# A nanobody against a helical face of a RelE/ParE family toxin

The target is a RelE/ParE family toxin from a type II toxin-antitoxin system of an Omnitrophica bacterium. The site is a mostly helical surface near its N-terminus, with a hydrophobic middle and charged edges.

Target sequence: MRVVKRPLARLDTLEIYAYLAEESEMAADRFLENLDKSYNRLLEFPLIGHEASLPFPEYAGLRVWHVPEFEDYLVFYIPHDEEIEVFRVLHGMRDIGSLF

Starting nanobody (VHH, 121 residues): QVQLVESGGGLVQPGGSLRLSCAASGIILKGYVGGWYRQAPGKQRELVARSLPSGTLDYADSVKGRFTISRDNDKSTVYLQMNSLKPEDTAVYYCNIVYYDEERGRIYNSWGQGTQVTVSS

The two are predicted to dock like this:
Amino acid sequence: MRVVKRPLARLDTLEIYAYLAEESEMAADRFLENLDKSYNRLLEFPLIGHEASLPFPEYAGLRVWHVPEFEDYLVFYIPHDEEIEVFRVLHGMRDIGSLF
Amino acid sequence: QVQLVESGGGLVQPGGSLRLSCAASGIILKGYVGGWYRQAPGKQRELVARSLPSGTLDYADSVKGRFTISRDNDKSTVYLQMNSLKPEDTAVYYCNIVYYDEERGRIYNSWGQGTQVTVSS
């Protein structure tokens, strides 16, 4: 079982890193560490995140996980048989519905 | 890490314009955050402008309406158009690119060497 990141999820991560690194590269590096730990946790417990209530069929089964220590940052993912598909990594104060 | 080549700094009178350029040396990056920071003598480095892969542009309040950041992704080049320059814009301007290195599987935060901008009458 593996983590597959959509192109937008990779770009989301770059944007978050740059935002955090403006104040502290150490915080930005720790975010990446905790994001990687989140991916490992989701591989172990694919259904641990909460179901997302988006009204579109292409997001059926979409789940949300909070990044530990960076709780305002959300991992949007779908668990599959052989992989965890990561759609987005977003700050929770944004208008989530307009970003999908 | 990529090497960044900065150009376009110099001496200009108040009200003048300069265009800064920053190119990732010979490499086309698939996605990156490009930005400009500045540092005046005795002051902390501050963000001037940042171009996000999402298309969002961030500007310091002190430069809004006067400076414009842009990018040419086909050349992995970031530009800063600086208009209506003021003496308080005098600083060393640093290019910053944050990007994902496919070969090493990690994010790099790369900085240019800086280019001097001097605004004086």

Numbering is sequential along each chain and follows no antibody scheme. At the start, binder V33, V98 and I107 cover a patch formed by target L14, Y17, A18 and L32. CDR2 meets target L11, E15 and E22, while CDR3 also reaches target R10 and E25. All structures and binding outcomes here are computed, and none has been measured.

## The hydrophobic middle and the loops around it

Round 1 makes V98Q and I107V, and predicted affinity falls sharply. Binder V98 rests on target Y17, whereas glutamine only grazes the patch; V107 keeps the partners of isoleucine. A polar group and a shorter side chain probably cover this surface less well. The starting design remains the template, the best design so far, on which each round builds.

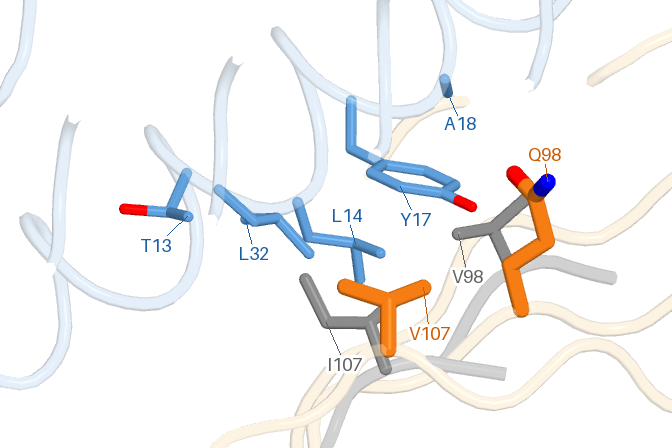
I107V and V98Q beside target T13, L14, Y17, A18 and L32, with old side chains gray, new ones orange and target residues blue. These views use one predicted model apiece and draw its polar contacts as dashes; the text counts only contacts that most of the models share.

Round 2 pairs L52K with G105D for a predicted gain. Lysine lies against target E15 as leucine did, and binder position 105 has no stable partner before or after. Binder V33 and V98 add packing, while E102 loses its salt bridge to target R10. Positive charge near the acidic edge may help, though neither substitution is isolated. Both enter the template.

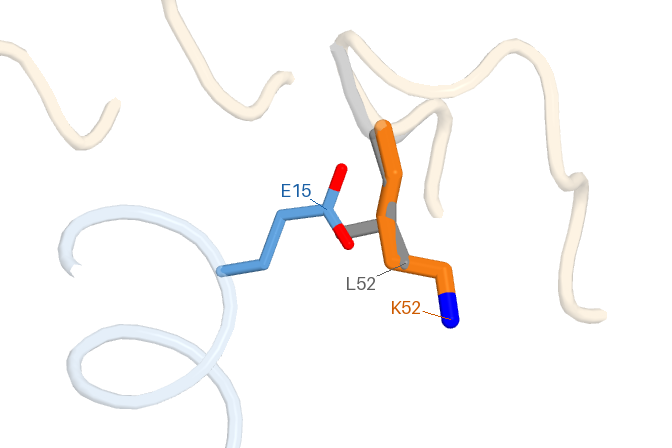
L52K beside target E15.

With Y32W and P53V, round 3 is predicted to bind more weakly. Either aromatic at binder position 32 only brushes target L14. V53 retains proline's packing on target L11 and E15 and adds a backbone hydrogen bond to the latter, but binder S54 loses a hydrogen bond to that same glutamate, a possible cost.

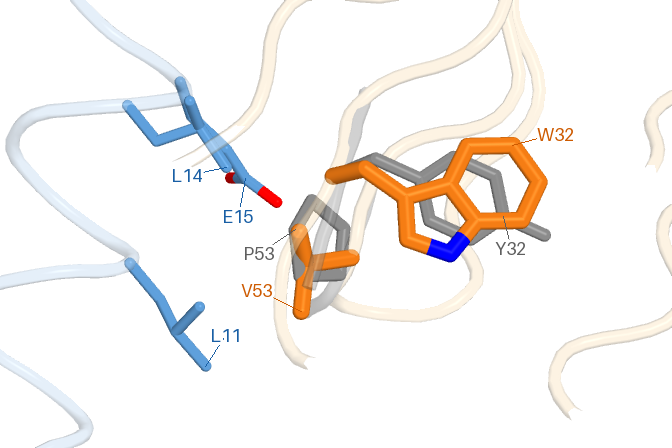
P53V and Y32W with target L11, L14 and E15.

Round 4 tries Y100I and E103V, leaving predicted affinity about the same. I100 adds target R10 to the tyrosine's contact with target L14, and binder position 103 stays unengaged. New salt bridges from binder E102 and D105 to target R10 bring no evident net benefit, and the template stands.

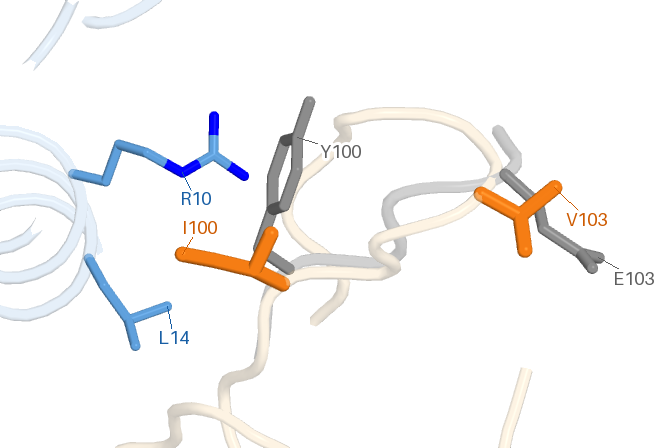
Y100I and E103V with target R10 and L14.

## CDR1, CDR2 and the helix from target L11 to E22

Round 5 combines G31M, R50K, P53M and S54Y, and predicted affinity rises. Where glycine hardly reached the helix, M31 lies across target R10, L11 and L14. K50 keeps the salt bridge to target E22 and adds a hydrogen bond to the backbone of target A18. M53 and Y54 both rest on target L11, giving up their predecessors' contacts with target E15, and binder D105 now pairs with target K5. Broader hydrophobic cover is a plausible reason, but the credit belongs to the set, which is carried forward whole.

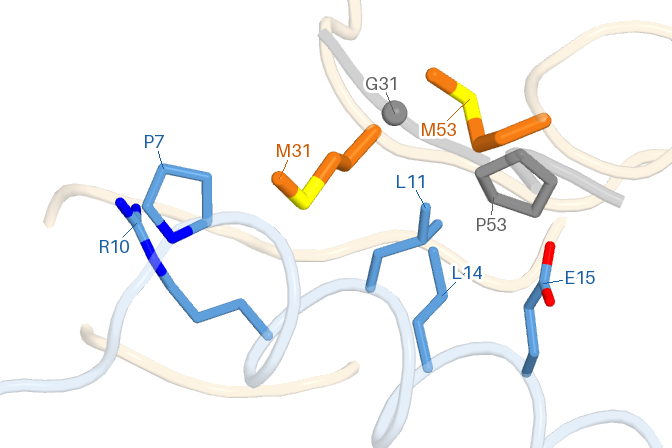
G31M and P53M with target P7, R10, L11, L14 and E15.

K50R and Y100I give a predicted loss in round 6. Arginine preserves the salt bridge to target E22 but lacks lysine's packing there and its bond to target A18. I100 adds contact with target L14. Since Y100I was part of a neutral pair earlier, suspicion falls on K50R.

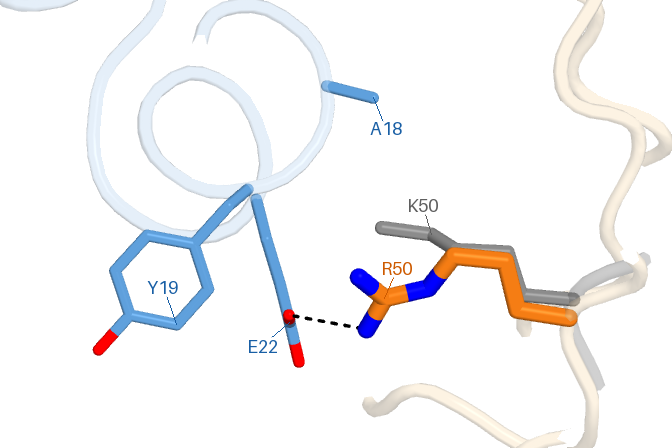
K50R beside target A18, Y19 and E22.

Round 7, M31I with Y99L, makes no appreciable predicted difference and is not kept. Neither new side chain holds a contact, so the methionine's packing disappears, as does the bond from binder K50 to target A18. Binder Y32 and M53 settle onto target L14 and binder K52 pairs with target E22, which may compensate.

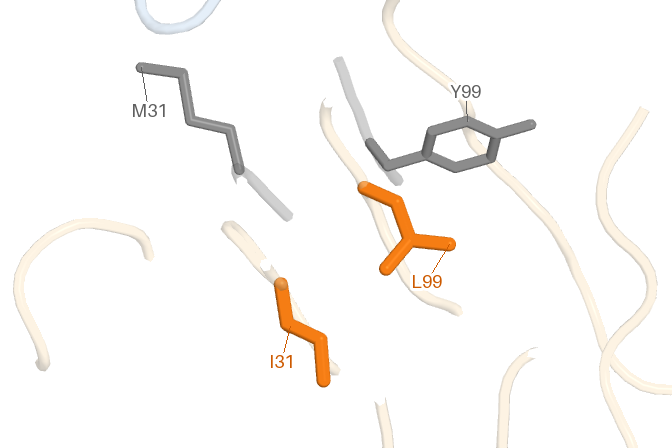
M31I and Y99L, with the old binder laid onto the new pose and no target residue near enough to draw.

Round 8 introduces Y32L and Y54S, and the result is expected to be a much weaker binder. In the template, these tyrosines skim target L14 and lean on target L11, respectively. The variant cannot be placed reliably on the target, so there are no new contacts to explain the loss.

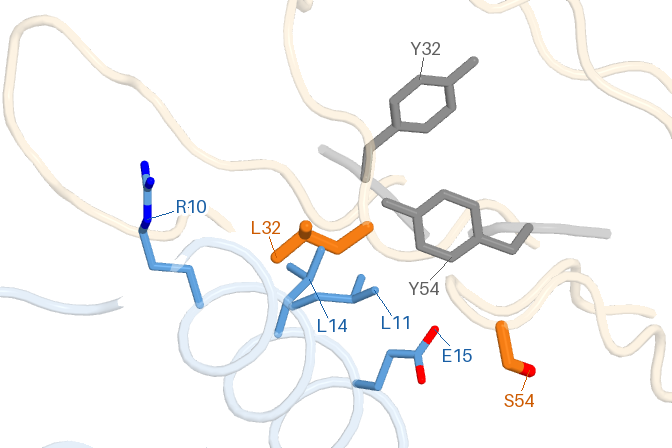
Y32L and Y54S laid onto the earlier design's pose, with target R10, L11, L14 and E15.

## The target K5 edge and the neighbouring leucines

In round 9, Y32F, K52V, D105Y and I107Q bring a large predicted loss. No dependable binding geometry emerges. The substitutions remove the acid that pairs with target K5 and put a polar amide where binder I107 covers target T13, L14, Y17 and L32. Either could matter, as could the other two changes.

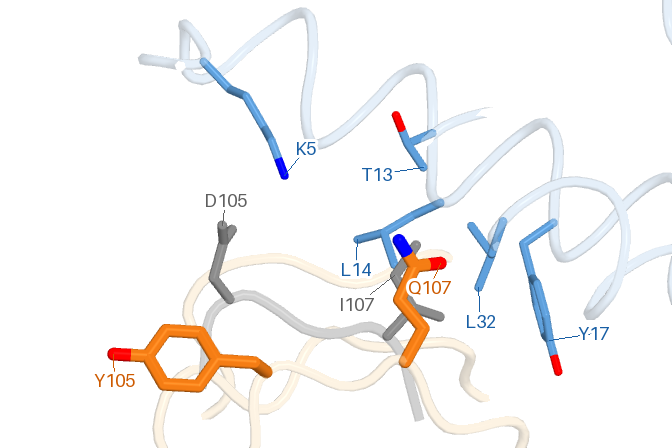
I107Q and D105Y with target K5, T13, L14, Y17 and L32.

Round 10 tests M31H and K52R, and predicted affinity decreases. Histidine holds target L11 but lets go of target R10 and L14. Arginine turns a glancing contact with target E15 into a salt bridge, which apparently does not offset the other changes, including binder V33 leaving target L14.

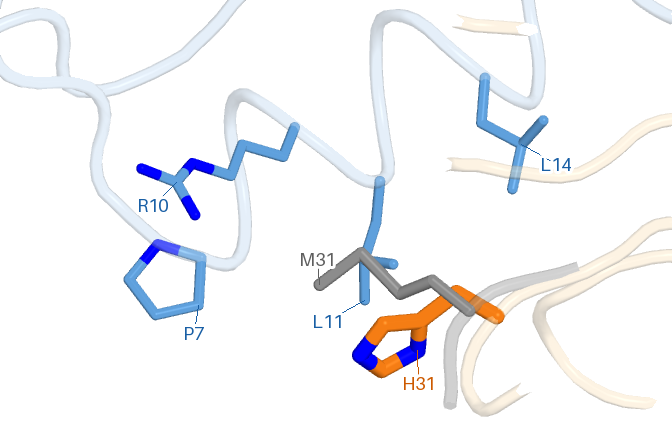
M31H beside target P7, R10, L11 and L14.

Carrying Y99H, E102S, D105N and I107T, round 11 is predicted to bind far more weakly. Its position on the target is uncertain. The acids that paired with target R10 and K5 are gone, and a small polar threonine replaces the central isoleucine, so both charge pairing and hydrophobic cover may suffer.

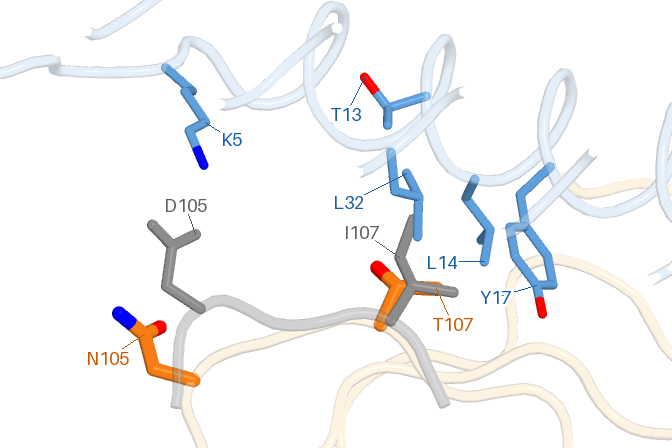
I107T and D105N laid onto the earlier design's pose, with target K5, T13, L14, Y17 and L32.

Round 12 makes Y54L and D105T, and predicted affinity falls. Leucine still meets target L11, but threonine cannot replace the salt bridge to target K5. Hydrogen bonds from binder K50 to target A18 and from binder W111 to target E25 also vanish, suggesting a cost spread over several polar contacts.

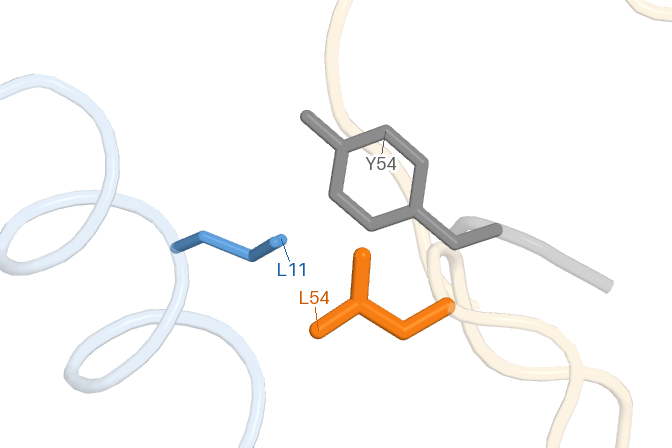
Y54L beside target L11.

M31Y and D105G follow in round 13, with a steep predicted loss. Like histidine earlier, Y31 keeps only target L11 among methionine's partners, and glycine leaves target K5 without its salt bridge. Binder Y54 gains target L8, while binder W111 loses its bond to target E25. A rigid ring may fit binder position 31 less well than an aliphatic chain.

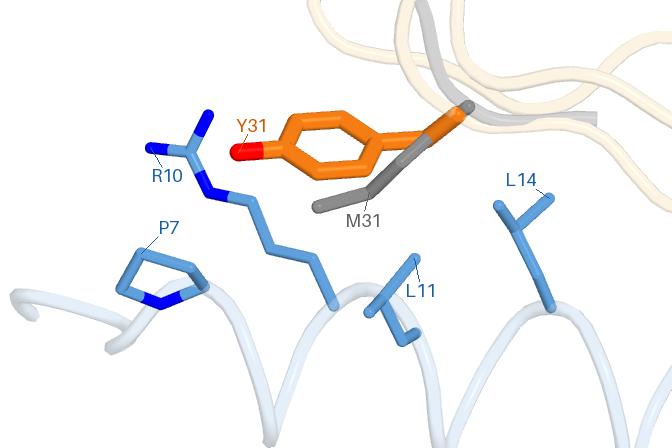
M31Y beside target P7, R10, L11 and L14.

## Target Y17 and the acidic rim

Round 14 installs V98W and Y100W and is expected to yield a weaker binder. W98 trades target L14 for A21, and W100 adds target T13 to R10. The nanobody shifts, taking binder V33 and K50 off target A18 and binder M53 off target L11. The larger rings seem to fit only by displacing their neighbours.

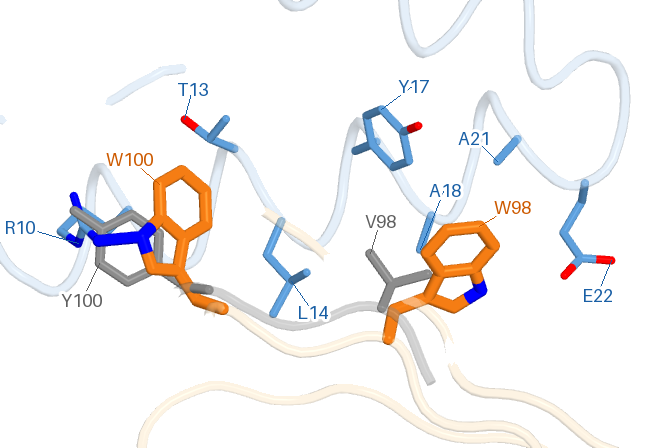
V98W and Y100W with target R10, T13, L14, Y17, A18, A21 and E22.

With D105T and N109E in round 15, predicted affinity decreases greatly. Binder position 109 still lies on target Y17, but its hydrogen bond to target E25 gives way to a close meeting of negative charges. The bridge to target K5 is lost too. D105T accompanied a milder loss in round 12, which points to repulsion as an added penalty.

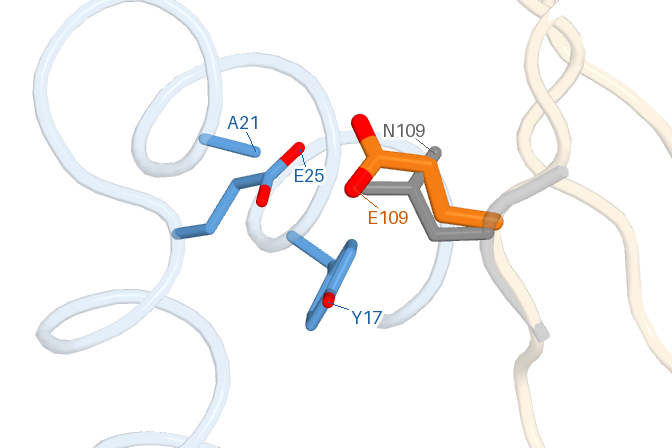
N109E beside target Y17, A21 and E25.

Round 16 joins Y54T to D105F, for a large predicted loss. Threonine gives up target L11 and only skims target E15, phenylalanine finds no lasting partner in place of target K5, and binder K50 loses its bond to target A18. Packing and polar contacts appear to weaken together.

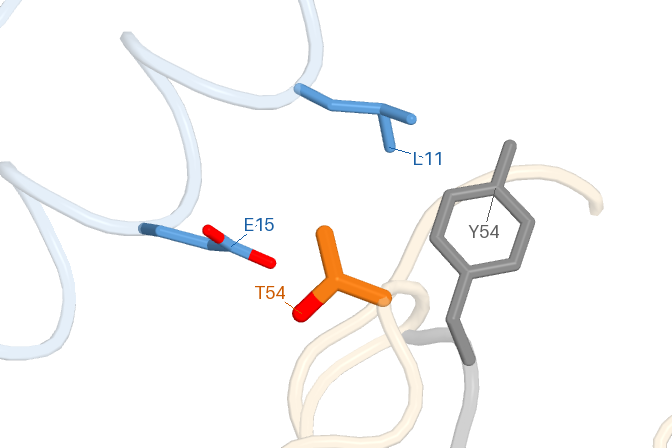
Y54T beside target L11 and E15.

Round 17 makes Y32W and D58K, and the design is predicted to bind more tightly. W32, like tyrosine, scarcely reaches target L14. Binder D58 had no regular partner, whereas K58 forms a salt bridge with target E22 alongside binder K50. This charge reversal is the likelier cause, although it is not tested alone. Both substitutions are kept.

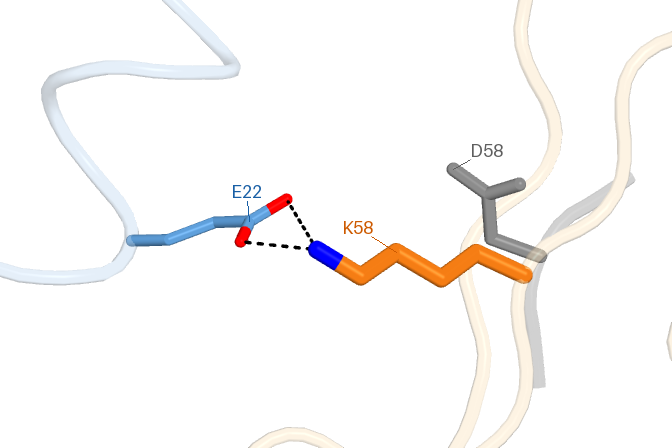
D58K beside target E22.

## The whole interface

The round 17 design is the best overall, with a confidently modelled interface and a large predicted gain over the start. It carries G31M, Y32W, R50K, L52K, P53M, S54Y, D58K and G105D.

Final sequence: QVQLVESGGGLVQPGGSLRLSCAASGIILKMWVGGWYRQAPGKQRELVAKSKMYGTLKYADSVKGRFTISRDNDKSTVYLQMNSLKPEDTAVYYCNIVYYDEERDRIYNSWGQGTQVTVSS

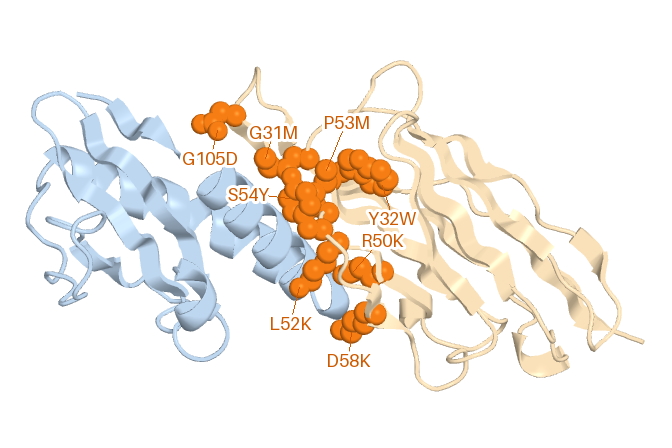
The final complex, with the target pale blue, the binder pale orange and side chains that differ from the start as orange spheres.

The predictions favor a hydrophobic centre of moderate bulk, with binder V33, V98 and I107 over target L14, Y17, A18 and L32. Beside it, they favor binder M31, M53 and Y54 around target L11, although isoleucine at 31 is tolerated in one pairing.

At the edges, they favor complementary polar groups: lysines at binder positions 50 and 58 for target E22, neutral hydrogen bond donors N109 and W111 for target E25, and aspartate at binder position 105 for target K5. Every round that replaces this aspartate gives a predicted loss.

The binder changes to avoid are polar or smaller residues at 107, glutamine or tryptophan at 98, rings at 31, small polar residues at 54 once it faces target L11, and an acid at 109. Because every round changes several residues, each preference is an inference from combined substitutions.